The binder covers a surface of strands and adjoining loops on its target, the UPF0235 protein A8O14_11255 from Polynucleobacter. It is an antibody Fv, numbered sequentially along each chain. All structures and binding outcomes here are computed, and none has been measured.

Target: MTPIWLKQTPTGIVLNLHCQPGAKQTKVVGLHDGCLKISLQAPAIENRANEFLLAWLSKQLKIPQKQIQFISGQNSRIKRLEIWSPISPEQIVQQLKP

Starting antibody: VH: QVQLVQSGAEVRKPGASTKVSCKASGYTLTYSRAHWVRQAPGQGLEWMGIINTNDDKTTYAQKLQGRVTMTRDTSTSTVYMELSSLRSEDTAVYYCARYDLRFYSDDLLRQYWGQGTLVTVSS VL: QSVLTQPSSVSGTPGQRVTISCSGSSSNIENGNVNWYQQLPGTAPKLLIYGNNNRQSGVPDRFSGSKSGTSASLAISGLQSEDEADYYCAALIPDINLMVFGGGTKLTVL

Folding the sequences together gives this model.
């Protein structure tokens, strides 16, 4: 029952996200091409949007921000992140409320 | 079809350096993490560190900090582990392992191990 | 001096269920994830279990992983002679992404 945007690995849980900065509201919008789509109430400036995304995920998942790391996509709407935590896939789904 | 092929066995003197390579054959793995693990004769496994092949970010075991360097060459799909200031206790088989971080429709974890490289440190 | 403690050996007979323990701390097992590796004589290690309880592809369902508090366990049911190997737990320390291995357990099938 693992979502298509989430993968467990030996080093953590990988999230495959599609991020859209410049929105009026931060929320999970739904699925987009196998990614979890997230609108961000943040400027469409790469490092600002990335910092906001990491802080928002940290708050939603209750995980220290330094344990959420980019694998790829710092300069892209398609972002892959790794979470270094015992959080389960089920808990991630519950807390992000897709 | 993906295989990890490591460089051949080496003999080094104390104080020298060694650089072990680990090449993925078959095709390029651009989104992966590579681990290095060593095993001294008759001993258990010891984690050495990890490199992200996408951006070269590394984390090393605290015991080896300052002596180990991990690098990659994306054009040849190869990762390297270099260990300097060698001591006799560095004699071990050195393994690389790579975990593919891409998403596939079959949801399988794609993990690969090299065959191991014996590095002997003796005078 | 391994941070994760495993028994040095465990034995069983074909068909039995055996368990291999891995004792650690809050900073590694409890707050992190545990992987298990099998190493047959003369071969590279092979991942069996990752993320505490996920079986790697091709690993029979008679292998299972679990954790509770600061301890983790690998269980092998229906023991077979081919299971004779060394088994290692490993844990990721989450805030610094460091992995540590246990000392290993030699499983003997009698």
């Amino acid at each position: 029952m693992t979502p298509i945007w989430l993968k467990q690995t030996p080093t953590g849980i990988v999230l495959n996200l599609h991020c859209q900065p410049g929105a009026k509201q931060t929320k999970v919008v739904g699925l987009h091409d196998g990614c979890l789509k997230i609108s961000l109430q943040a400027p469409a400036i790469e490092n600002r949007a990335n910092e906001f995304l990491l802080a928002w995920l940290s708050k939603q998942l209750k995980i220290p921000q330094k344990q959420i790391q980019f694998i790829s996509g710092q300069n892209s709407r398609i972002k892959r992140l790794e979470i270094w935590s015992p959080i389960s896939p089920e808990q991630i789904v519950q807390q992000l409320k897709p | 079809q993906v295989q990890l092929v490591q460089s051949g066995a080496e003999v080094r003197k104390p104080g020298a350096s060694t650089k072990v390579s680990c090449k993925a054959s078959g095709y390029t793995l651009t989104y992966s993490r590579a681990h290095w693990v060593r095993q001294a004769p008759g001993q258990g496994l010891e984690w050495m560190g990890i490199i992200n092949t996408n951006d070269d970010k590394t984390t090393y075991a605290q015991k080896l900090q300052g002596r180990v360097t991990m690098t990659r060459d994306t054009s040849t799909s190869t990762v390297y582990m270099e260990l300097s200031s060698l001591r006799s206790e560095d004699t071990a088989v050195y393994y690389c392992a790579r975990y593919d971080l891409r998403f596939y429709s079959d949801d399988l974890l794609r993990q690969y191990w090299g065959q191991g490289t014996l590095v002997t440190v003796s005078s | 001096q391994s941070v994760l403690t495993q028994p040095s050996s465990v034995s069983g007979t074909p068909g039995q269920r055996v368990t291999i323990s891995c004792s650690g701390s809050s900073s590694n097992i409890e707050n992190g994830n545990v992987n298990w590796y099998q190493q047959l004589p003369g071969t590279a290690p092979k991942l069996l279990i990752y993320g505490n309880n996920n079986r790697q592809s091709g690993v029979p369902d008679r292998f299972s992983g679990s954790k509770s508090g600061t301890s983790a366990s690998l269980a092998i049911s229906g023991l077979q002679s081919e299971d004779e190997a060394d088994y290692y737990c490993a844990a990721l320390i989450p805030d610094i992404n460091l992995m540590v291995f246990g000392g290993g357990t030699k499983l003997t099938v009698l």

Each mutant is built on and compared with the incumbent, the best design so far. Its substitutions carry forward only if it becomes the new incumbent.

## Mutant 1

Problem: What are heavy-chain Y to H at position 31 and L to I at 101, with light-chain N to E at 33 and N to Q at 35, likely to do to binding?

Solution: They are predicted to diminish it greatly. The original heavy-chain pair rests on target S72 and I71, while the light-chain asparagines hydrogen-bond to the target backbone at S85 and P10. The mutant cannot be placed reliably, leaving the cause unclear.

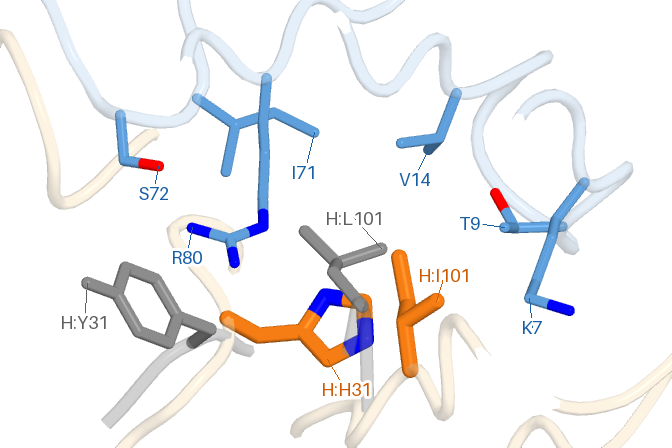
Heavy-chain L to I at 101 and Y to H at 31 near target I71 and S72, with old side chains gray, new ones orange and target residues blue. Only one of the repeated predictions is pictured each time, with dashes for its possible hydrogen bonds; the discussion ignores those that don't recur across predictions.

## Mutant 2

Problem: With light-chain N to I at position 33 and L to V at 98, does the antibody hold on as well as before?

Solution: Yes, and better, by prediction; this becomes the incumbent. Light-chain 33 trades its hydrogen bond for packing against target T11, S85 and P86, while 98 makes no lasting contact either way. A nonpolar side chain may suit these loops, though neither substitution is tested alone.

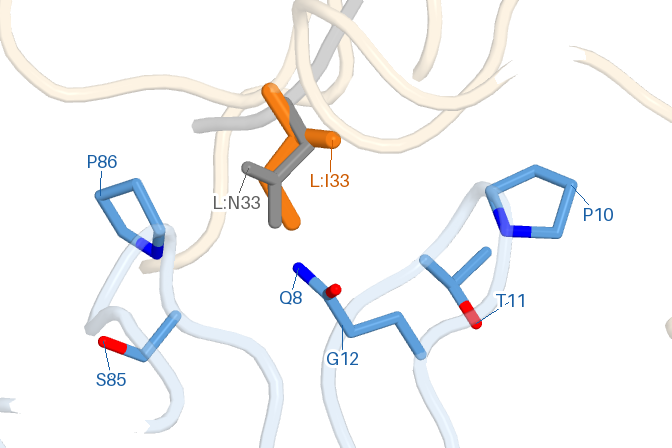
Light-chain N to I at 33, with target T11, S85 and P86.

## Mutant 3

Problem: Assess whether light-chain L to F at position 92 damages binding.

Solution: It doesn't; predicted binding is stable, and the incumbent stays. Leucine touches target T11, and the larger ring also reaches W84, without evident benefit.

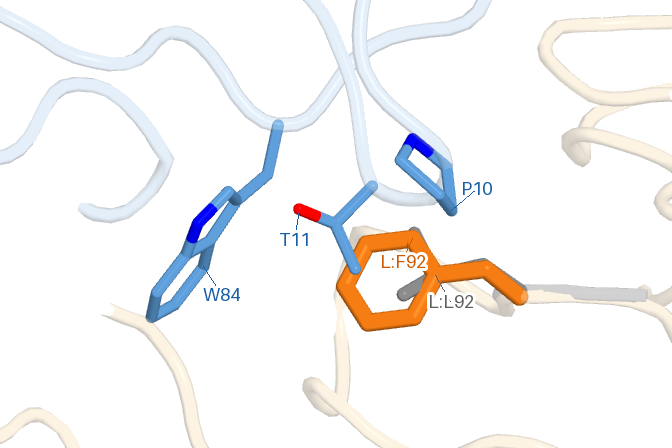
Light-chain L to F at 92, with target T11 and W84.

## Mutant 4

Problem: How are heavy-chain Y to G at position 99 and L to Y at 108, plus light-chain Y to L at 50 and D to E at 95, likely to affect binding?

Solution: They are expected to weaken it severely. Both original tyrosines lie against target T9 and P10, and heavy-chain Y99 hydrogen-bonds to T11. Heavy-chain L108 grazes target K7, and light-chain D95 bonds through its backbone to Q67. Removing both rings may undermine the interface, but no dependable model emerges to confirm this.

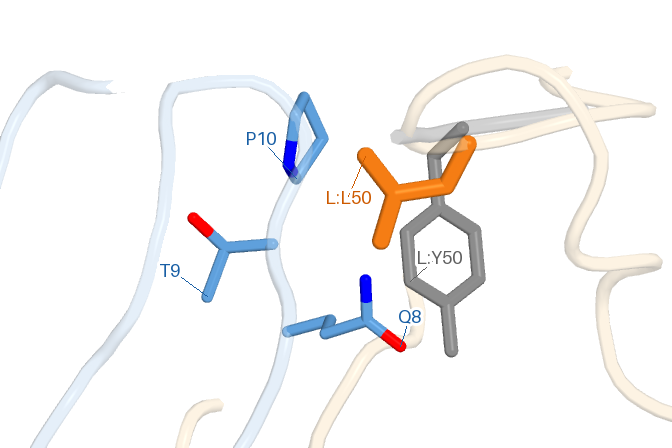
Light-chain Y to L at 50, overlaid on the earlier pose, with target Q8, T9 and P10.

## Mutant 5

Problem: Does the grip survive heavy-chain Y to S at position 104 and S to P at 105, with light-chain L to F at 92 and N to R at 97?

Solution: Yes, it is predicted to tighten, making this the incumbent. Heavy-chain P105 gains contact with target I4, while 104 stays uninvolved. Light-chain F92 adds contact with target W84, which R97 touches as asparagine did. Since F92 alone changes little, the gain probably needs at least one other substitution.

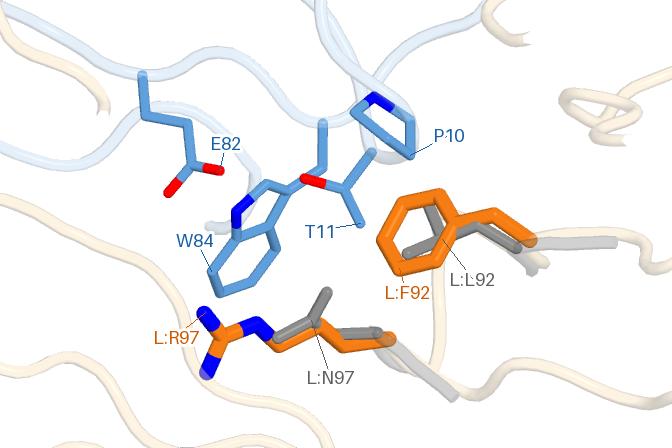
Light-chain L to F at 92 and N to R at 97, with target T11, E82 and W84.

## Mutant 6

Problem: Assess whether heavy-chain Y to N at position 31, K to T at 57, Y to T at 99 and R to P at 102 damage binding.

Solution: They don't; computed binding holds steady, and the incumbent remains. Heavy-chain 31 keeps target I71 but loses S72, 57 stays marginal, and 99 retains only P10. Proline at 102 replaces a backbone hydrogen bond to target K7 with packing. New backbone bonds from heavy-chain F103 and P105 to target R80 and K7 may compensate.

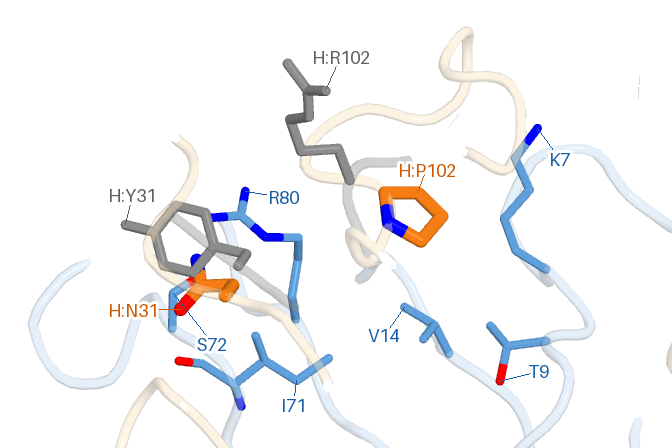
Heavy-chain R to P at 102 and Y to N at 31, with target K7, I71 and S72.

## Mutant 7

Problem: What is heavy-chain F to S at position 103 likely to do to binding?

Solution: Likely nothing, by prediction, so the incumbent stands. This CDR-H3 ring spreads over target I4, W5, L6, K7 and N16, whereas serine only hydrogen-bonds to K7. Heavy-chain N54 and R102 also lose hydrogen bonds. The ring seems less important than its reach suggests.

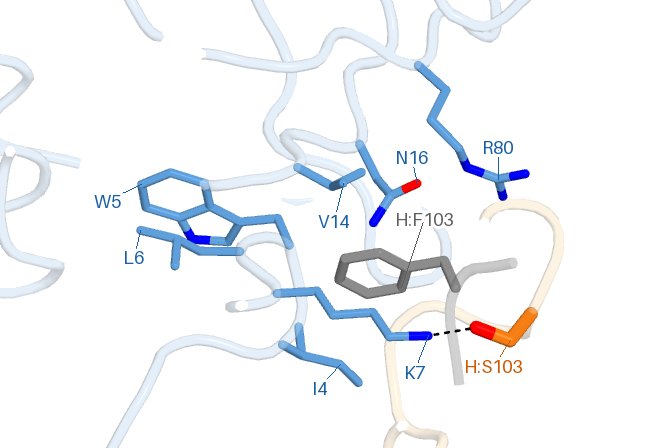
Heavy-chain F to S at 103, with target W5, K7 and N16.

## Mutant 8

Problem: Does the antibody hold on as well with heavy-chain F to H at position 103 and L to V at 109, plus light-chain N to L at 54 and R to K at 97?

Solution: No, its predicted hold is weaker. Heavy-chain H103 retreats to target N16, and V109 loses K7. Light-chain 54 swaps a hydrogen bond to target Q8 for packing, while K97 keeps W84 and bonds to the K66 backbone. Since serine is tolerated at 103, losing phenylalanine is an unlikely sole cause.

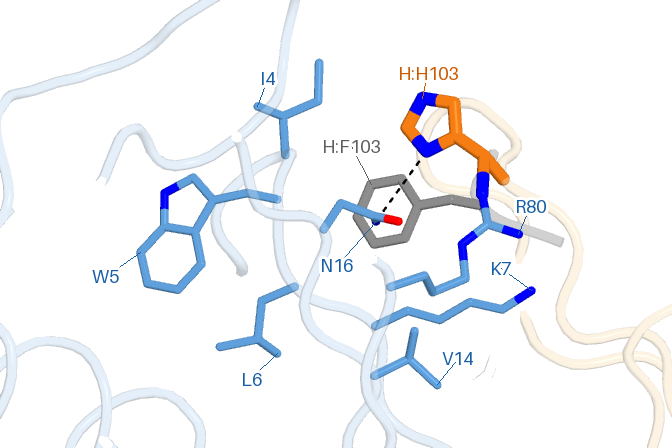
Heavy-chain F to H at 103, with target K7 and N16.

## Mutant 9

Problem: Assess whether heavy-chain F to G at position 103 harms binding.

Solution: It doesn't; modelled binding is about level, and the incumbent is kept. Glycine gives up all the ring's contacts, strengthening the inference that this side chain is dispensable.

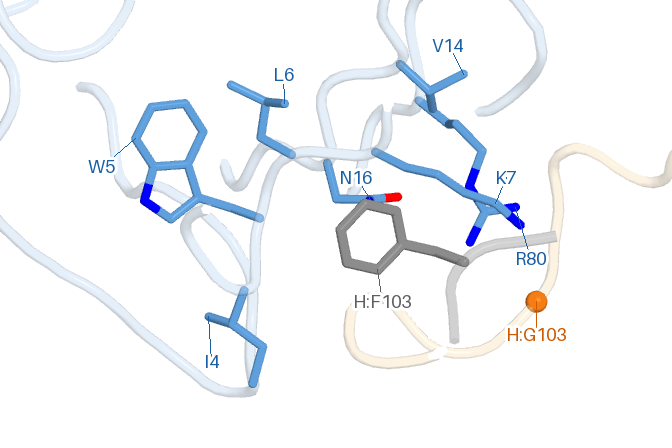
Heavy-chain F to G at 103, with target W5, K7 and N16.

## Mutant 10

Problem: What is the likely effect of heavy-chain N to L at position 54?

Solution: It is predicted to weaken binding. Both side chains touch target I71, but only asparagine can hydrogen-bond to its backbone. This strand edge may prefer a polar partner, although mutant 7 loses the same bond without evident cost.

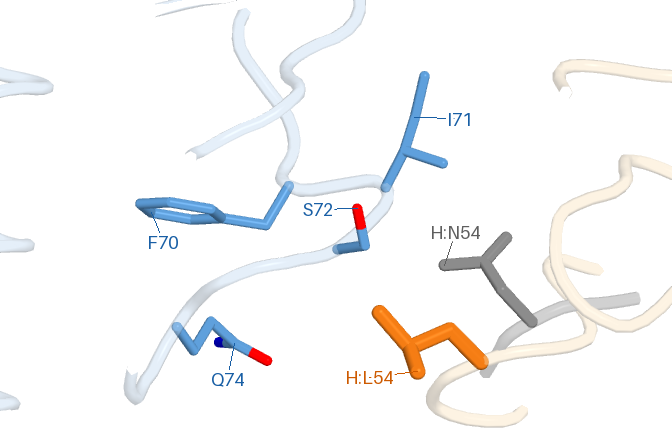
Heavy-chain N to L at 54, with target F70, I71 and S72.

## Mutant 11

Problem: Is the hold maintained with heavy-chain Y to W at position 31 and L to E at 101, plus light-chain P to A at 94 and R to N at 97?

Solution: No, it is predicted to be far weaker. Heavy-chain W31 loses target S72, light-chain A94 loses S85, and light-chain 97 still touches W84. Heavy-chain E101 inherits leucine's neighbours, target V14 and I71. Placing a charge against these nonpolar residues is a plausible, though unisolated, cause.

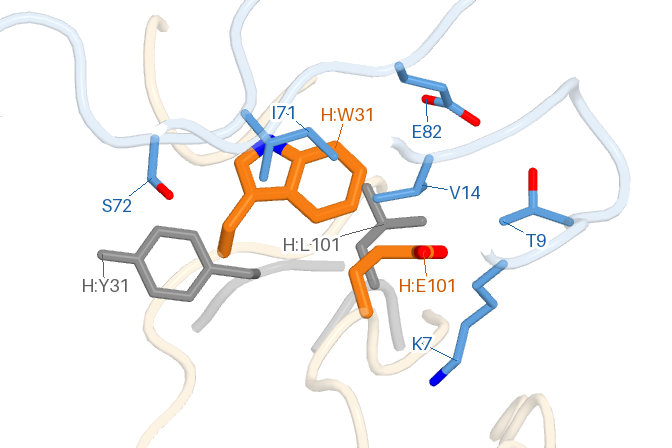
Heavy-chain L to E at 101 and Y to W at 31, with target V14, I71 and S72.

## Mutant 12

Problem: Assess whether heavy-chain I to T at position 50 and light-chain F to W at 92 impair binding.

Solution: They do; predicted binding suffers. Heavy-chain 50 loses a faint contact with target T11, and light-chain W92 keeps T11 but loses W84. Leucine at 92 does as well as phenylalanine without reaching W84, so these contacts leave the decline unexplained.

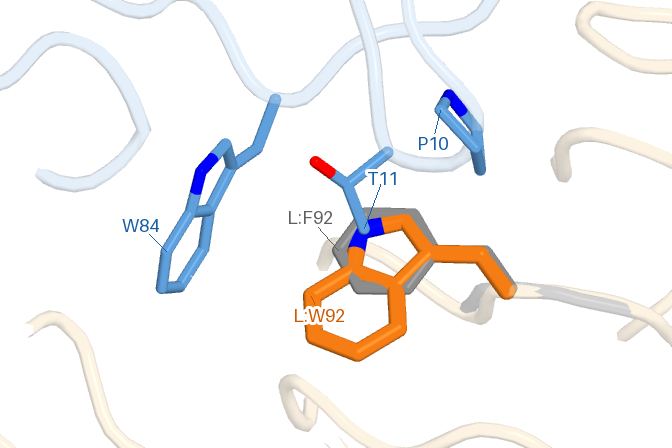
Light-chain F to W at 92, with target T11 and W84.

## Mutant 13

Problem: What is heavy-chain L to W at position 101 likely to do?

Solution: It is expected to diminish binding. Tryptophan keeps target V14 but leaves I71 for K7 and T9, and heavy-chain N54, Y99 and R102 lose hydrogen bonds. The site seems to need leucine's fit as well as its nonpolar character.

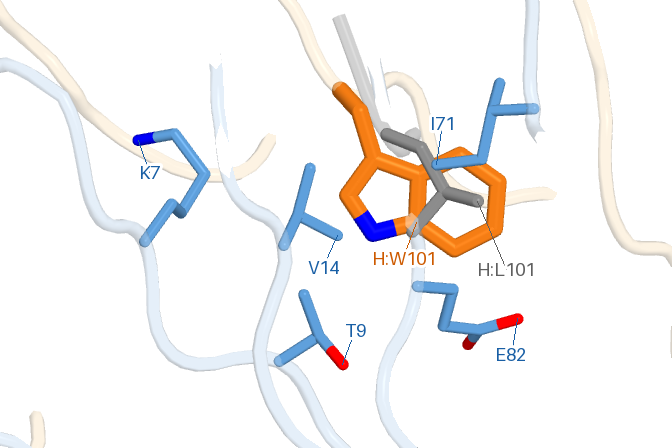
Heavy-chain L to W at 101, with target K7, T9, V14 and I71.

## Mutant 14

Problem: Does the mutant with heavy-chain H to T at position 35 hold on as well?

Solution: Yes, about as well in the prediction, leaving the incumbent in place. Histidine only brushes target T11, so threonine's lack of contact presumably costs little.

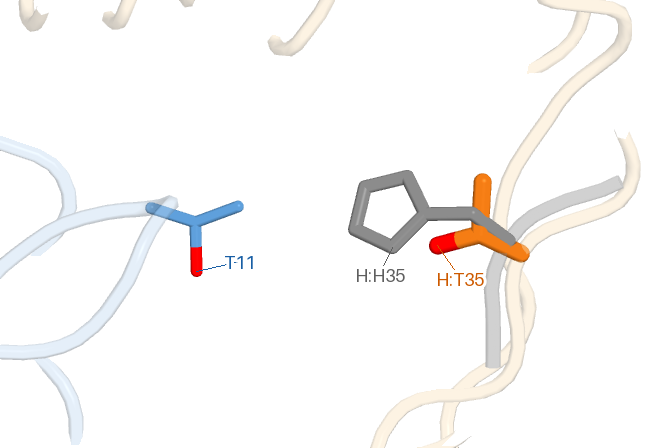
Heavy-chain H to T at 35, with target T11.

## Mutant 15

Problem: Assess whether heavy-chain N to L at position 54 and D to S at 55, with light-chain N to I at 35 and G to E at 51, damage binding.

Solution: They do; computed binding suffers badly, and no credible arrangement is found. Heavy-chain N54 and light-chain N35 originally hydrogen-bond to the target backbone at I71 and P10, which aliphatic side chains cannot do. The other two merely skim target F70 and T9. Only the substitution at 54 is shown to be unfavorable alone.

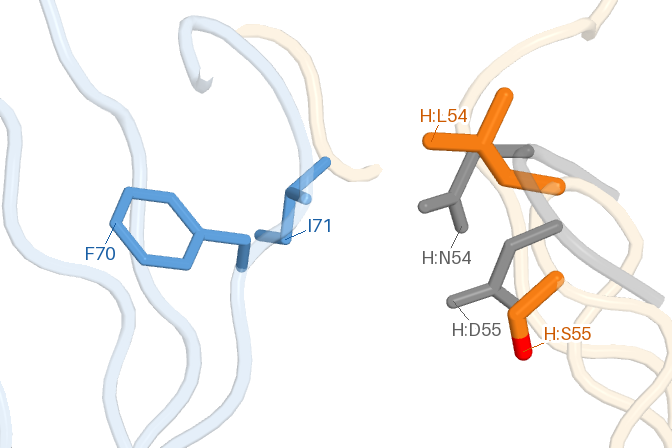
Heavy-chain N to L at 54 and D to S at 55, with target F70 and I71.

## Mutant 16

Problem: What is light-chain N to R at position 31 likely to do to binding?

Solution: It is predicted to enhance it, and this becomes the incumbent. Both residues scarcely reach target P86, so the benefit may be indirect. Heavy-chain Y99 gains packing against target T11, and light-chain P94 and D95 against P86 and Q67, although other contacts disappear.

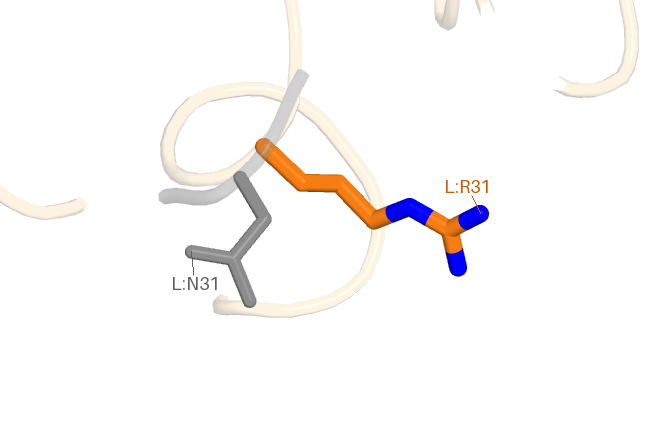
Light-chain N to R at 31, with no target residue near enough to draw.

## Mutant 17

Problem: Does the antibody keep its hold with heavy-chain Y to R at position 31 and L to N at 101?

Solution: No, the predicted hold is much poorer. Both positions still touch target I71, and 31 keeps S72. Polar replacements probably suit this nonpolar spot badly, though their separate effects are unknown.

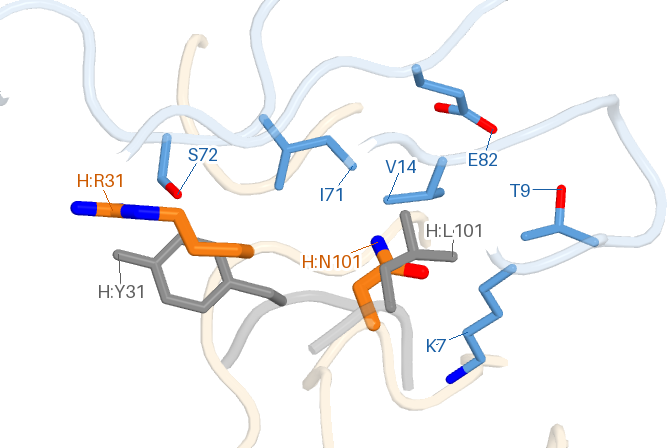
Heavy-chain L to N at 101 and Y to R at 31, with target V14, I71 and S72.

## What the target wants

Mutant 16 is the best overall, predicted to bind far better than the start. It carries the substitutions of mutants 2, 5 and 16.

Final antibody: VH: QVQLVQSGAEVRKPGASTKVSCKASGYTLTYSRAHWVRQAPGQGLEWMGIINTNDDKTTYAQKLQGRVTMTRDTSTSTVYMELSSLRSEDTAVYYCARYDLRFSPDDLLRQYWGQGTLVTVSS VL: QSVLTQPSSVSGTPGQRVTISCSGSSSNIERGIVNWYQQLPGTAPKLLIYGNNNRQSGVPDRFSGSKSGTSASLAISGLQSEDEADYYCAAFIPDIRVMVFGGGTKLTVL

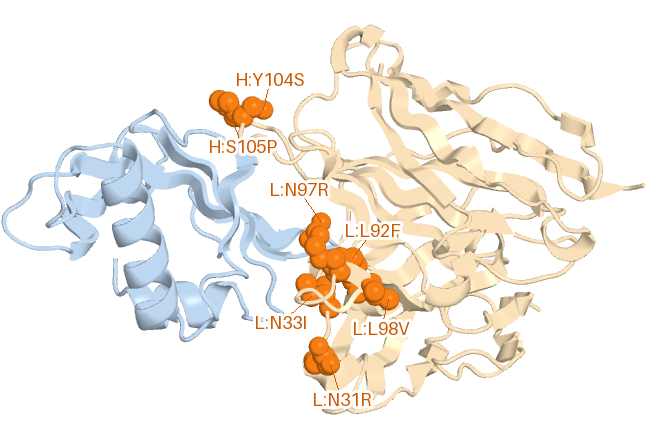
The final complex, with the target pale blue, the binder pale orange and changed side chains as orange spheres.

The predictions favor leucine at heavy-chain 101 against target I71, with asparagine at heavy-chain 54 bonding to the backbone there. Around target T9 to T11, the best model retains the light-chain Y50 ring, the N35 amide and heavy-chain L109, while heavy-chain Y99 appears replaceable by threonine in one combination.

The favored designs place nonpolar light-chain I33 and P94 near target P86, and arginine at light-chain 31. In the final model, heavy-chain R33 and light-chain R97 form salt bridges with target E82, with R97 also resting on W84. Heavy-chain 103 tolerates tiny side chains despite phenylalanine's broad reach.

The predictions argue against bulky tryptophan at heavy-chain 101 and leucine at heavy-chain 54. Less certainly, because these come only in combinations, they discourage polar or charged residues at heavy-chain 101 and replacing light-chain N35 or Y50.